Researcher: This site on a minor tail protein from an unclassified Caudoviricetes virus mixes acidic side chains with hydrophobic groups and exposed strand backbone. A binder has to cover the greasy parts without leaving charges or hydrogen-bonding groups stranded away from water.

The target sequence is: MATRTDKRKSFLHGVFVTAMEGGIGYWSVAEEYHWSLGDGMTGVRVPDDDIDGFYAVLESAEDDWGVEEAFVAETGEVQPITETQSLRLDIAVIERGVNLLVDKVIAATKSEDPSAPFSRTYLRQFVQAWLSDGDDGDYDADVADMVAQLGLFGEVVYA

The starting nanobody is: QVQLVESGGGLVQPGGSLRLSCVDSRSKPVFNPMNWYRQAPGKERELVAALRFLGGTNYADSVKGRFTISRDNAKNTVYLQMRDLKPEDTAVYYCNLDRGGRGGDDPWGQGTQVTVSS

Folding the sequences together gives this model.
Amino acid sequence: MATRTDKRKSFLHGVFVTAMEGGIGYWSVAEEYHWSLGDGMTGVRVPDDDIDGFYAVLESAEDDWGVEEAFVAETGEVQPITETQSLRLDIAVIERGVNLLVDKVIAATKSEDPSAPFSRTYLRQFVQAWLSDGDDGDYDADVADMVAQLGLFGEVVYA
Amino acid sequence: QVQLVESGGGLVQPGGSLRLSCVDSRSKPVFNPMNWYRQAPGKERELVAALRFLGGTNYADSVKGRFTISRDNAKNTVYLQMRDLKPEDTAVYYCNLDRGGRGGDDPWGQGTQVTVSS
Repeated sequence: MATRTDKRKSFLHGVFVTAMEGGIGYWSVAEEYHWSLGDGMTGVRVPDDDIDGFYAVLESAEDDWGVEEAFVAETGEVQPITETQSLRLDIAVIERGVNLLVDKVIAATKSEDPSAPFSRTYLRQFVQAWLSDGDDGDYDADVADMVAQLGLFGEVVYA
Repeated sequence: QVQLVESGGGLVQPGGSLRLSCVDSRSKPVFNPMNWYRQAPGKERELVAALRFLGGTNYADSVKGRFTISRDNAKNTVYLQMRDLKPEDTAVYYCNLDRGGRGGDDPWGQGTQVTVSS
């Protein structure tokens, strides 16, 4: 488990919150919200070595998940999941999703095909946000949704 | 599946107060952003109050300063505290998840009737 700077943690937390506020509610329901510091609904800096201090537990908004496997941050592996299993969304999952999205955006940029997946200008704005820990660039709930799905599923499953 | 149930409505005189409750029928916590809506007879359903994930709130201009949305985590309940009620607040009140405009045709609950009458 890599040590993150406070600024990197704050950026990843911002993506997590953006996803929870408006990005992922059409496919997920937060049945648990775990906040290790403060009153739970106030933004609090995540400590370097306390990745368990901030996460949500999701159930499917449908009757069951539309996928058969998901990434499990506790083990660091993609694992089979049941149709009704709860899934954990935490900072490690968000970071995985960011890394996957960034890789896809870079690949689309190198292809020089404007119709390639992940070629949109707004996604390059997110890469700038990631590289600067939020000092530059921009993103919205749609990007945070993509990040959450990539982090959990390795692909964008829901639209 | 999440199924939200509204309660706490009733008949009240102008200037009175009511507190509406919103709970999942399975008694499970629901931490998604949640909104209160209302629909008066012959009118379209309108947003009244929004509770965001981190506890931020937003209100329709017509209720700002009079209504308060909140969550009680110990009871897994989202509330709409209504004060200084007016006849124009008469409506059926509904709670529902904020799905970011993507949830398709989300089911609505039965709602809870609020009637403000002298």

How do they meet, with each chain numbered sequentially?

Modeller: Every structure and binding outcome discussed here is a computational prediction, not a measurement. The nanobody's CDR1 loop lies along the target strand from S28 to Y33. CDR2 meets the helix carrying target M20 and E21, while CDR3 reaches target Y26, D142 and D145.

Researcher: Binder P29 in CDR1 grazes target A30 and E31, and binder R52 in CDR2 rests against target E21. What does P29L+R52W do?

Modeller: Predicted binding is reduced, and the variant has no reliable pose, so its new contacts are unknown. Losing proline's rigidity or a positive charge beside a glutamate could each be responsible.

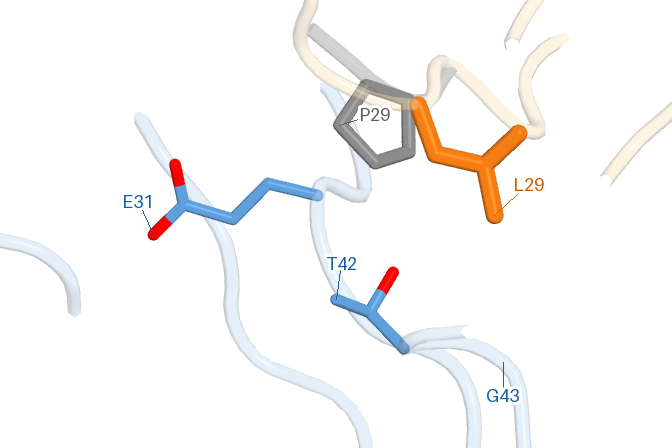
P29L is shown near target E31, T42 and G43, with the old side chain gray, the new one orange and target residues blue. These views use one predicted model apiece and draw its polar contacts as dashes; a bond that most other predictions lack is treated as absent in the text.

Researcher: What about P29V alone, at that same light contact with target A30 and E31?

Modeller: Against the starting design, predicted binding is greatly reduced, with no dependable placement. Since proline contributes little contact, its value may lie in restricting the CDR1 backbone, which valine cannot do in the same way.

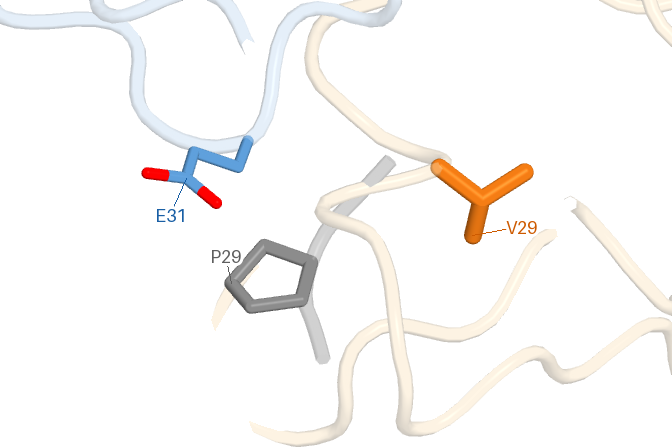
P29V is overlaid on the starting pose beside target E31.

Researcher: Binder N32 in CDR1 hydrogen-bonds to the backbone of target S28 and A30 and touches target V29. How does N32F fare?

Modeller: It sharply reduces predicted binding and leaves the pose uncertain. A phenyl ring cannot replace an amide's hydrogen bonds, so the target backbone probably loses its partner.

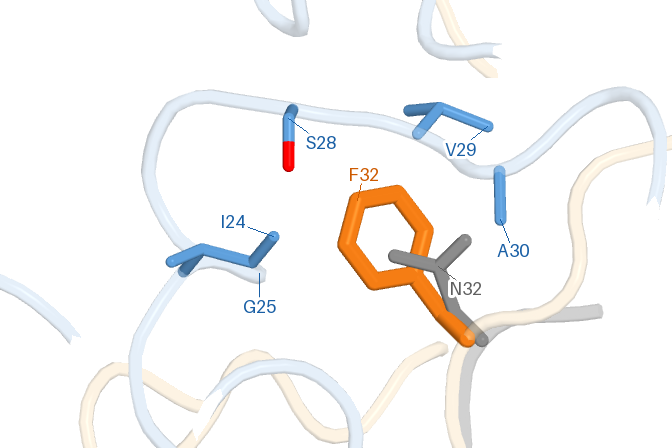
N32F is laid onto the starting pose near target S28, V29 and A30.

Researcher: In CDR2, binder F53 sits against target M20, E21 and Y33, and its backbone hydrogen-bonds to that glutamate. What happens with F53H?

Modeller: Predicted binding is reduced. No trustworthy pose emerges, but histidine is more polar than phenylalanine and may be a poorer match for a patch lined by methionine and tyrosine.

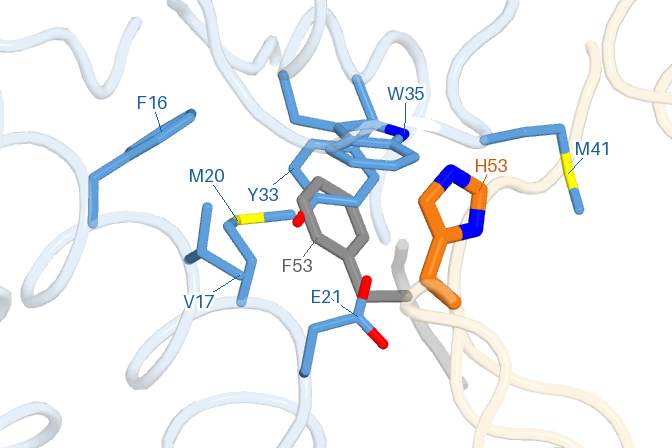
F53H appears among target residues including M20, E21, Y33 and W35.

Researcher: Take P29S+P33F, which replaces both CDR1 prolines. Binder P29 skims target A30 and E31, and binder P33 leans on target E21.

Modeller: The pair greatly reduces predicted binding, and new contacts cannot be assigned. The loop may lose its shape, or the phenyl ring may crowd the target helix. The two effects cannot be separated here.

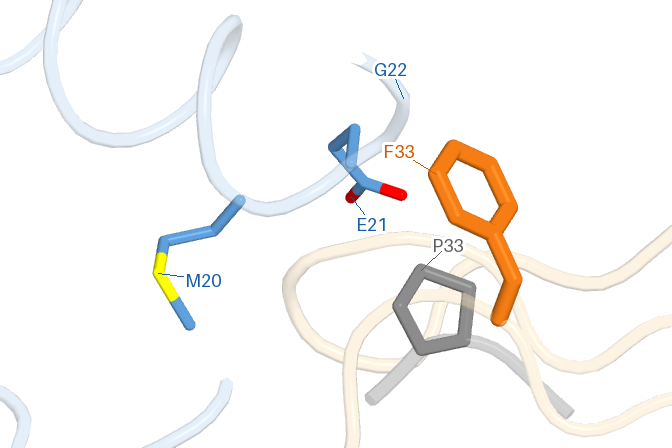
P33F is superimposed on the starting pose by target M20, E21 and G22.

Researcher: And N32G+R102T? Binder N32 bonds to the target strand, while binder R102 in CDR3 touches and hydrogen-bonds to target Y26 and forms salt bridges with target D142 and D145.

Modeller: Predicted binding is strongly reduced, without a credible pose. Glycine has no side-chain amide, and threonine lacks arginine's reach and charge, so either mutation could remove a polar anchor.

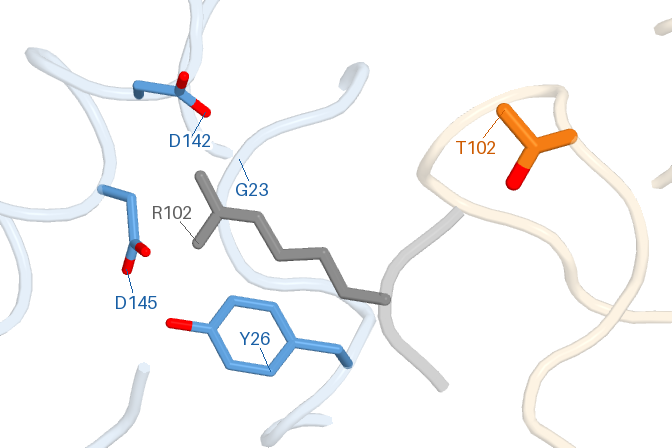
R102T is placed on the starting pose near target Y26, D142 and D145.

Researcher: P29S+R52N changes the proline beside target A30 and E31 and the arginine against target E21. What follows?

Modeller: A large reduction in predicted binding follows, with the placement unresolved. Serine may loosen CDR1, and the shorter, neutral asparagine may suit the acidic surface less well.

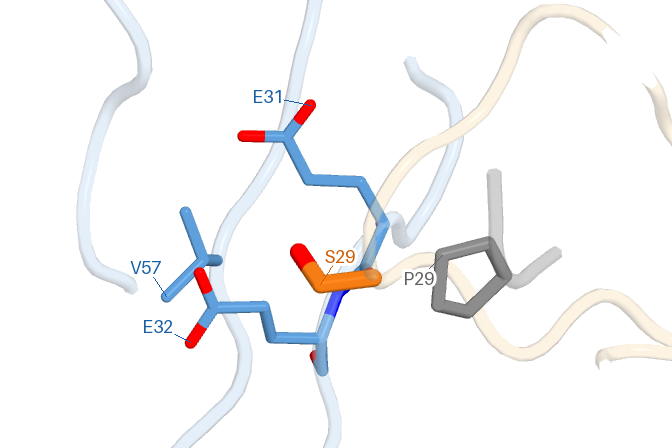
P29S is overlaid on the starting pose with target E31, E32 and V57.

Researcher: Consider N32G+L54A. Binder N32 holds the target strand's backbone, and binder L54 in CDR2 touches target V17 while its own backbone bonds to target E21.

Modeller: Here predicted binding is greatly reduced, and no pose is dependable. Alanine offers less hydrophobic surface, but every variant lacking binder N32 does poorly, so the missing amide is a plausible cause too.

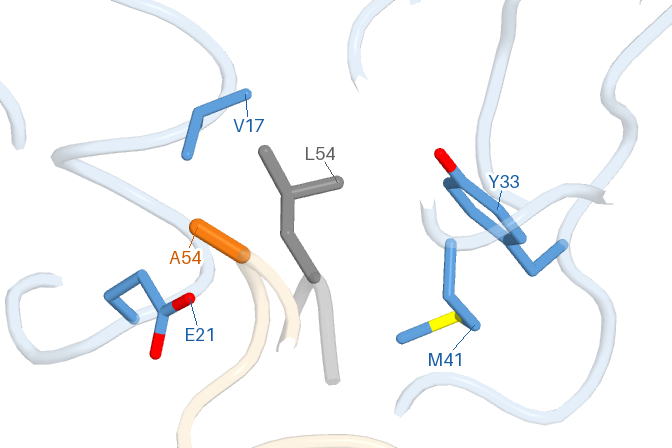
L54A is set on the starting pose near target V17, E21, Y33 and M41.

Researcher: Binder F31 in CDR1 lies across target A30, E31, E32 and Y33, with a backbone-to-backbone hydrogen bond to that alanine. How does F31R compare?

Modeller: Predicted binding is much reduced, and the arginine cannot be located reliably. Despite the nearby glutamates, a flexible charged chain seems a poor substitute for a flat ring covering the strand.

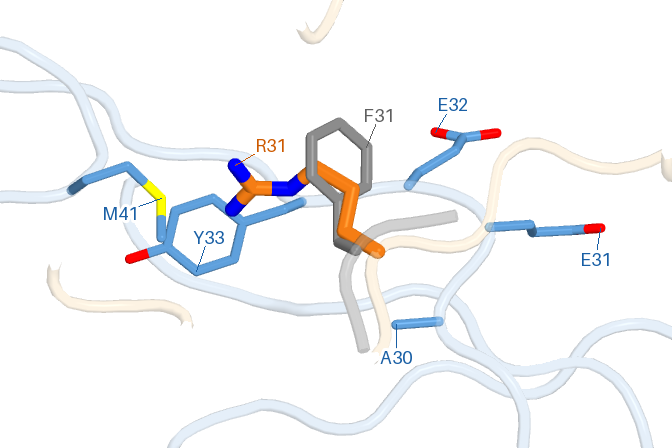
F31R is laid onto the starting pose along target A30, E31, E32 and Y33.

Researcher: What about P33R, where the binder's proline rests on target E21?

Modeller: That greatly reduces predicted binding. There is no reliable pose to show a salt bridge, and a long side chain may simply not fit where the compact proline ring sits.

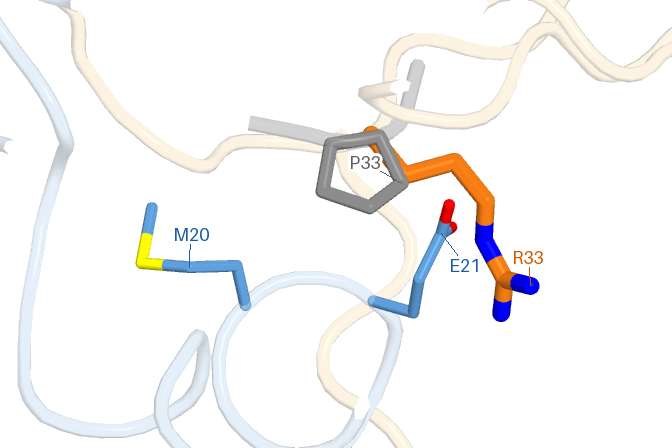
P33R is superimposed on the starting pose beside target M20 and E21.

Researcher: Binder L97 in CDR3 makes only glancing contact with target V29. What does L97R give?

Modeller: It gives strongly reduced predicted binding and an uncertain pose. The original contact does not explain so large an effect, though arginine might disturb the loop's packing or partly bury a charge.

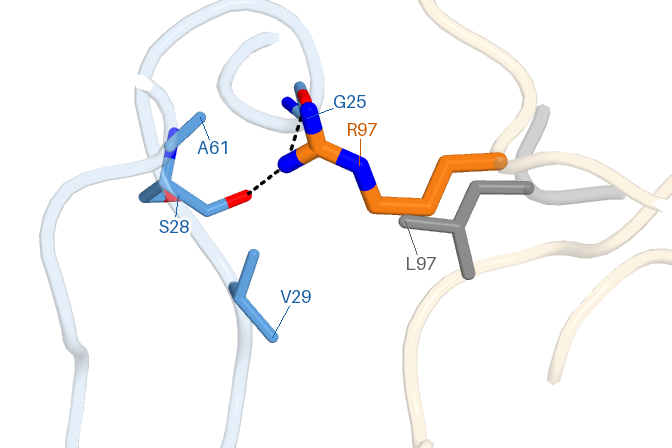
L97R is shown with target G25, S28, V29 and A61.

Researcher: In CDR1, binder R26 forms a salt bridge with target E59. What is the result of R26H?

Modeller: Predicted binding is reduced. The new contacts are unclear, but histidine is shorter and mostly uncharged at neutral pH, so it probably gives up that bridge.

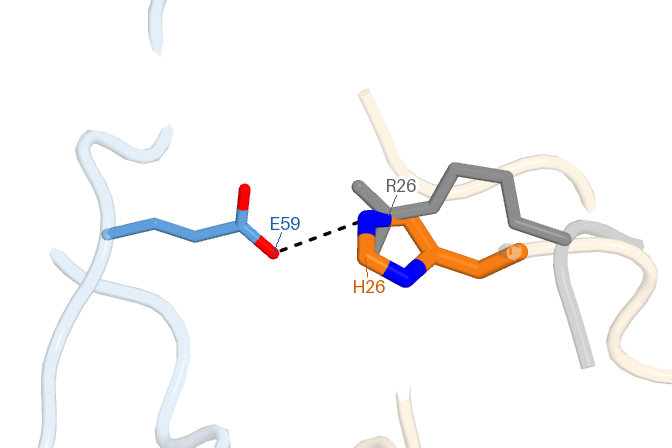
R26H appears beside target E59.

Researcher: Binder V30, also in CDR1, nestles against target V29. How does V30Y do?

Modeller: The mutation sharply reduces predicted binding, with no convincing placement. Tyrosine's bulk may keep the loop from approaching the strand closely enough to hydrogen-bond.

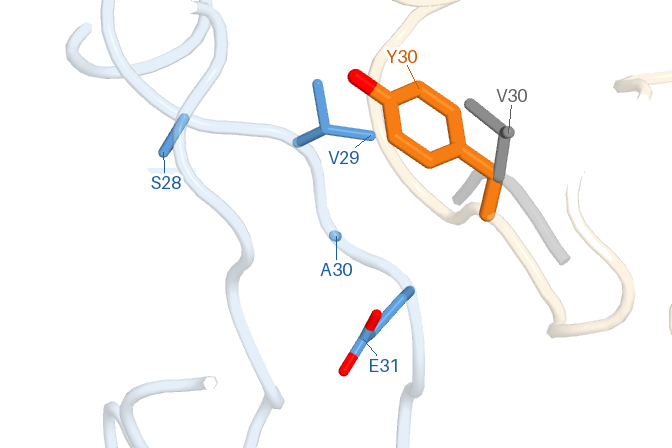
V30Y is overlaid on the starting pose near target S28, V29, A30 and E31.

Researcher: V30I+R102V alters that contact with target V29, along with the arginine that meets target Y26, D142 and D145. Where does it land?

Modeller: Predicted binding is reduced, so the starting nanobody remains the best design so far. The pose is again unreliable. Valine cannot form the arginine's salt bridges, which is a likely cost, while isoleucine's separate effect is unknown.

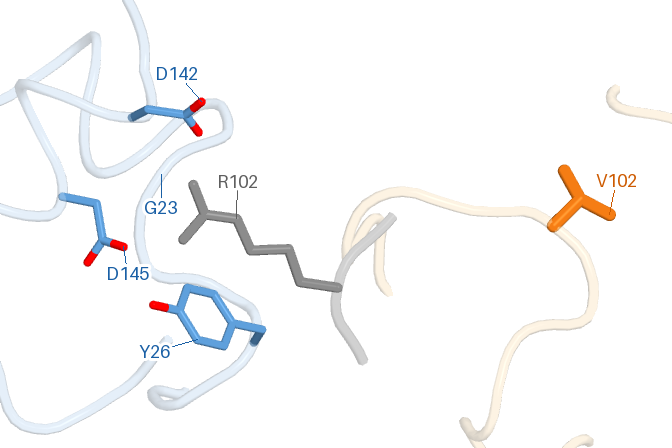
R102V is placed on the starting pose by target Y26, D142 and D145.

Researcher: What about F31Y+L54D? Binder F31 covers target A30 through Y33, and binder L54 touches target V17 and bonds through its backbone to target E21.

Modeller: Predicted binding is improved, and this becomes the best design so far. Binder Y31 keeps the strand contacts and backbone hydrogen bond, and also reaches target T42 and G43 in a loop. Binder D54 loses the leucine's contacts and puts a negative charge near target E21. That glutamate also loses its contact with binder P33 and its bond to the backbone of binder F53.

The tyrosine's wider coverage may outweigh those losses, but neither mutation appears alone, so neither can take the credit.

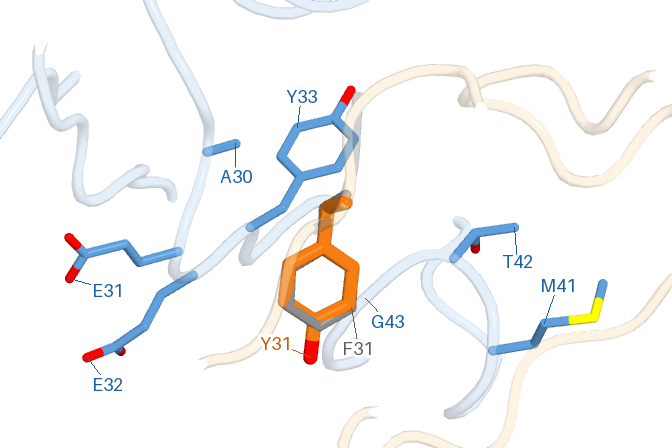
F31Y is shown with target A30 through Y33 and M41 through G43.

Researcher: With F31Y+L54D carried forward, binder P29 rests against target E31. What does adding P29I do?

Modeller: Relative to the best design so far, predicted binding is greatly reduced and the pose is unresolved, so proline stays. Leucine, valine, serine and isoleucine here all accompany losses, which fits a role in shaping the loop.

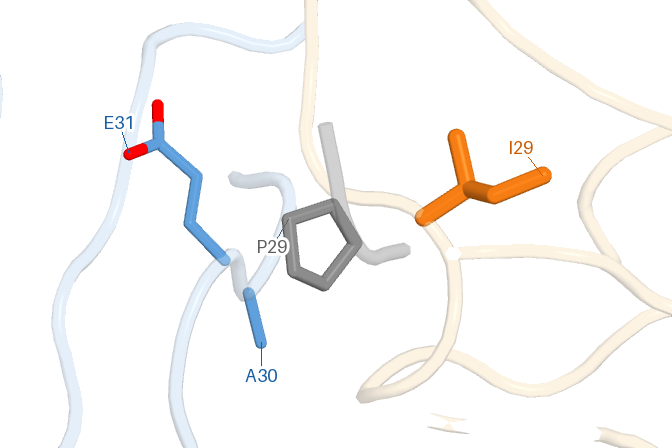
P29I is laid onto the earlier design's pose near target A30 and E31.

Researcher: In the same F31Y+L54D background, binder F53 contacts target M20, E21 and Y33. What does adding F53L do?

Modeller: Predicted binding is greatly improved, and the mutation is kept. Binder L53 retains those contacts and adds target T42. Its backbone hydrogen bond to target E21 returns, as does the contact between binder P33 and that glutamate. Leucine is smaller than phenylalanine but, unlike histidine, fully nonpolar, so it may let CDR2 settle closer while still covering the patch.

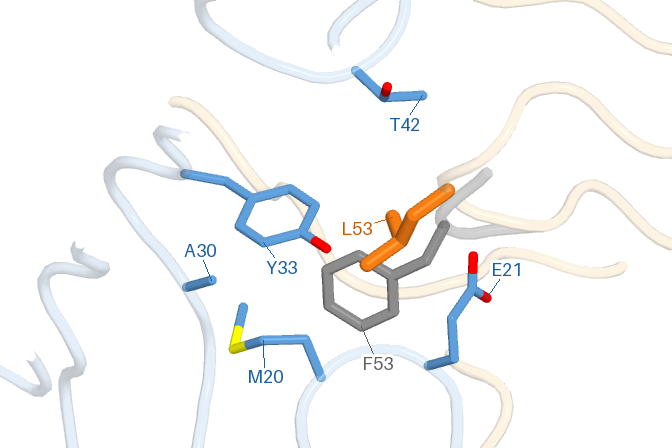
F53L appears among target M20, E21, A30, Y33 and T42.

Researcher: Which design is best overall?

Modeller: It is F31Y+F53L+L54D, with a confidently modelled interface and predicted binding greatly improved over the start.

Its sequence is: QVQLVESGGGLVQPGGSLRLSCVDSRSKPVYNPMNWYRQAPGKERELVAALRLDGGTNYADSVKGRFTISRDNAKNTVYLQMRDLKPEDTAVYYCNLDRGGRGGDDPWGQGTQVTVSS

Compared with the start, binder K28 gains a salt bridge with target E31, and binder N73 in the framework bonds to the backbone of target M41. The hydrogen bonds from binder Q1 to target D63 and from binder R102 to target Y26 are absent. Binder D54 bonds through its backbone to target E21, although their like charges remain close.

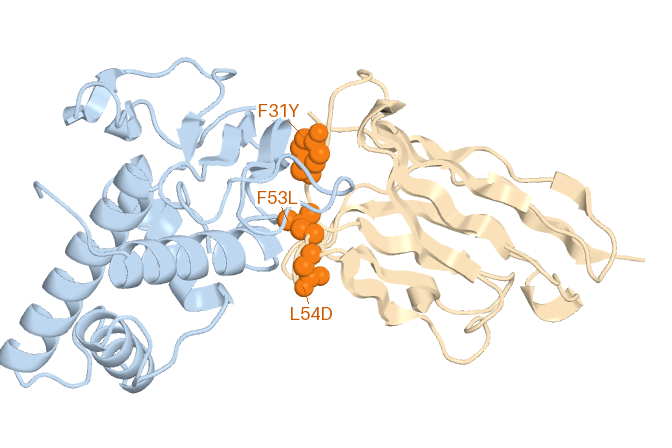
The final complex is shown with the target pale blue, the binder pale orange and the side chains that differ from the start as orange spheres.

Researcher: So what does this target want from a binder?

Modeller: The predictions favor a CDR1 fitted closely to the target strand. On the binder, that means a compact V30, an aromatic ring at 31, the N32 amide for backbone hydrogen bonds, and prolines at 29 and 33 that probably hold the loop's shape. Tyrosine at 31 extends the contact to target T42 and G43.

In CDR2, they favor leucine at 53 against target M20, E21 and Y33. Aspartate at binder position 54 is accommodated, though its own benefit is unproven. They also favor keeping binder R26 opposite target E59 and, on the weaker evidence of paired mutations, binder R52 by target E21 and binder R102 by target D142 and D145.

They disfavor bulky rings at binder positions 30 and 32, histidine at 53, and arginine at 31, 33 or 97. Even on this acidic surface, positive charge appears useful only where it can reach a carboxylate without disturbing the close fit.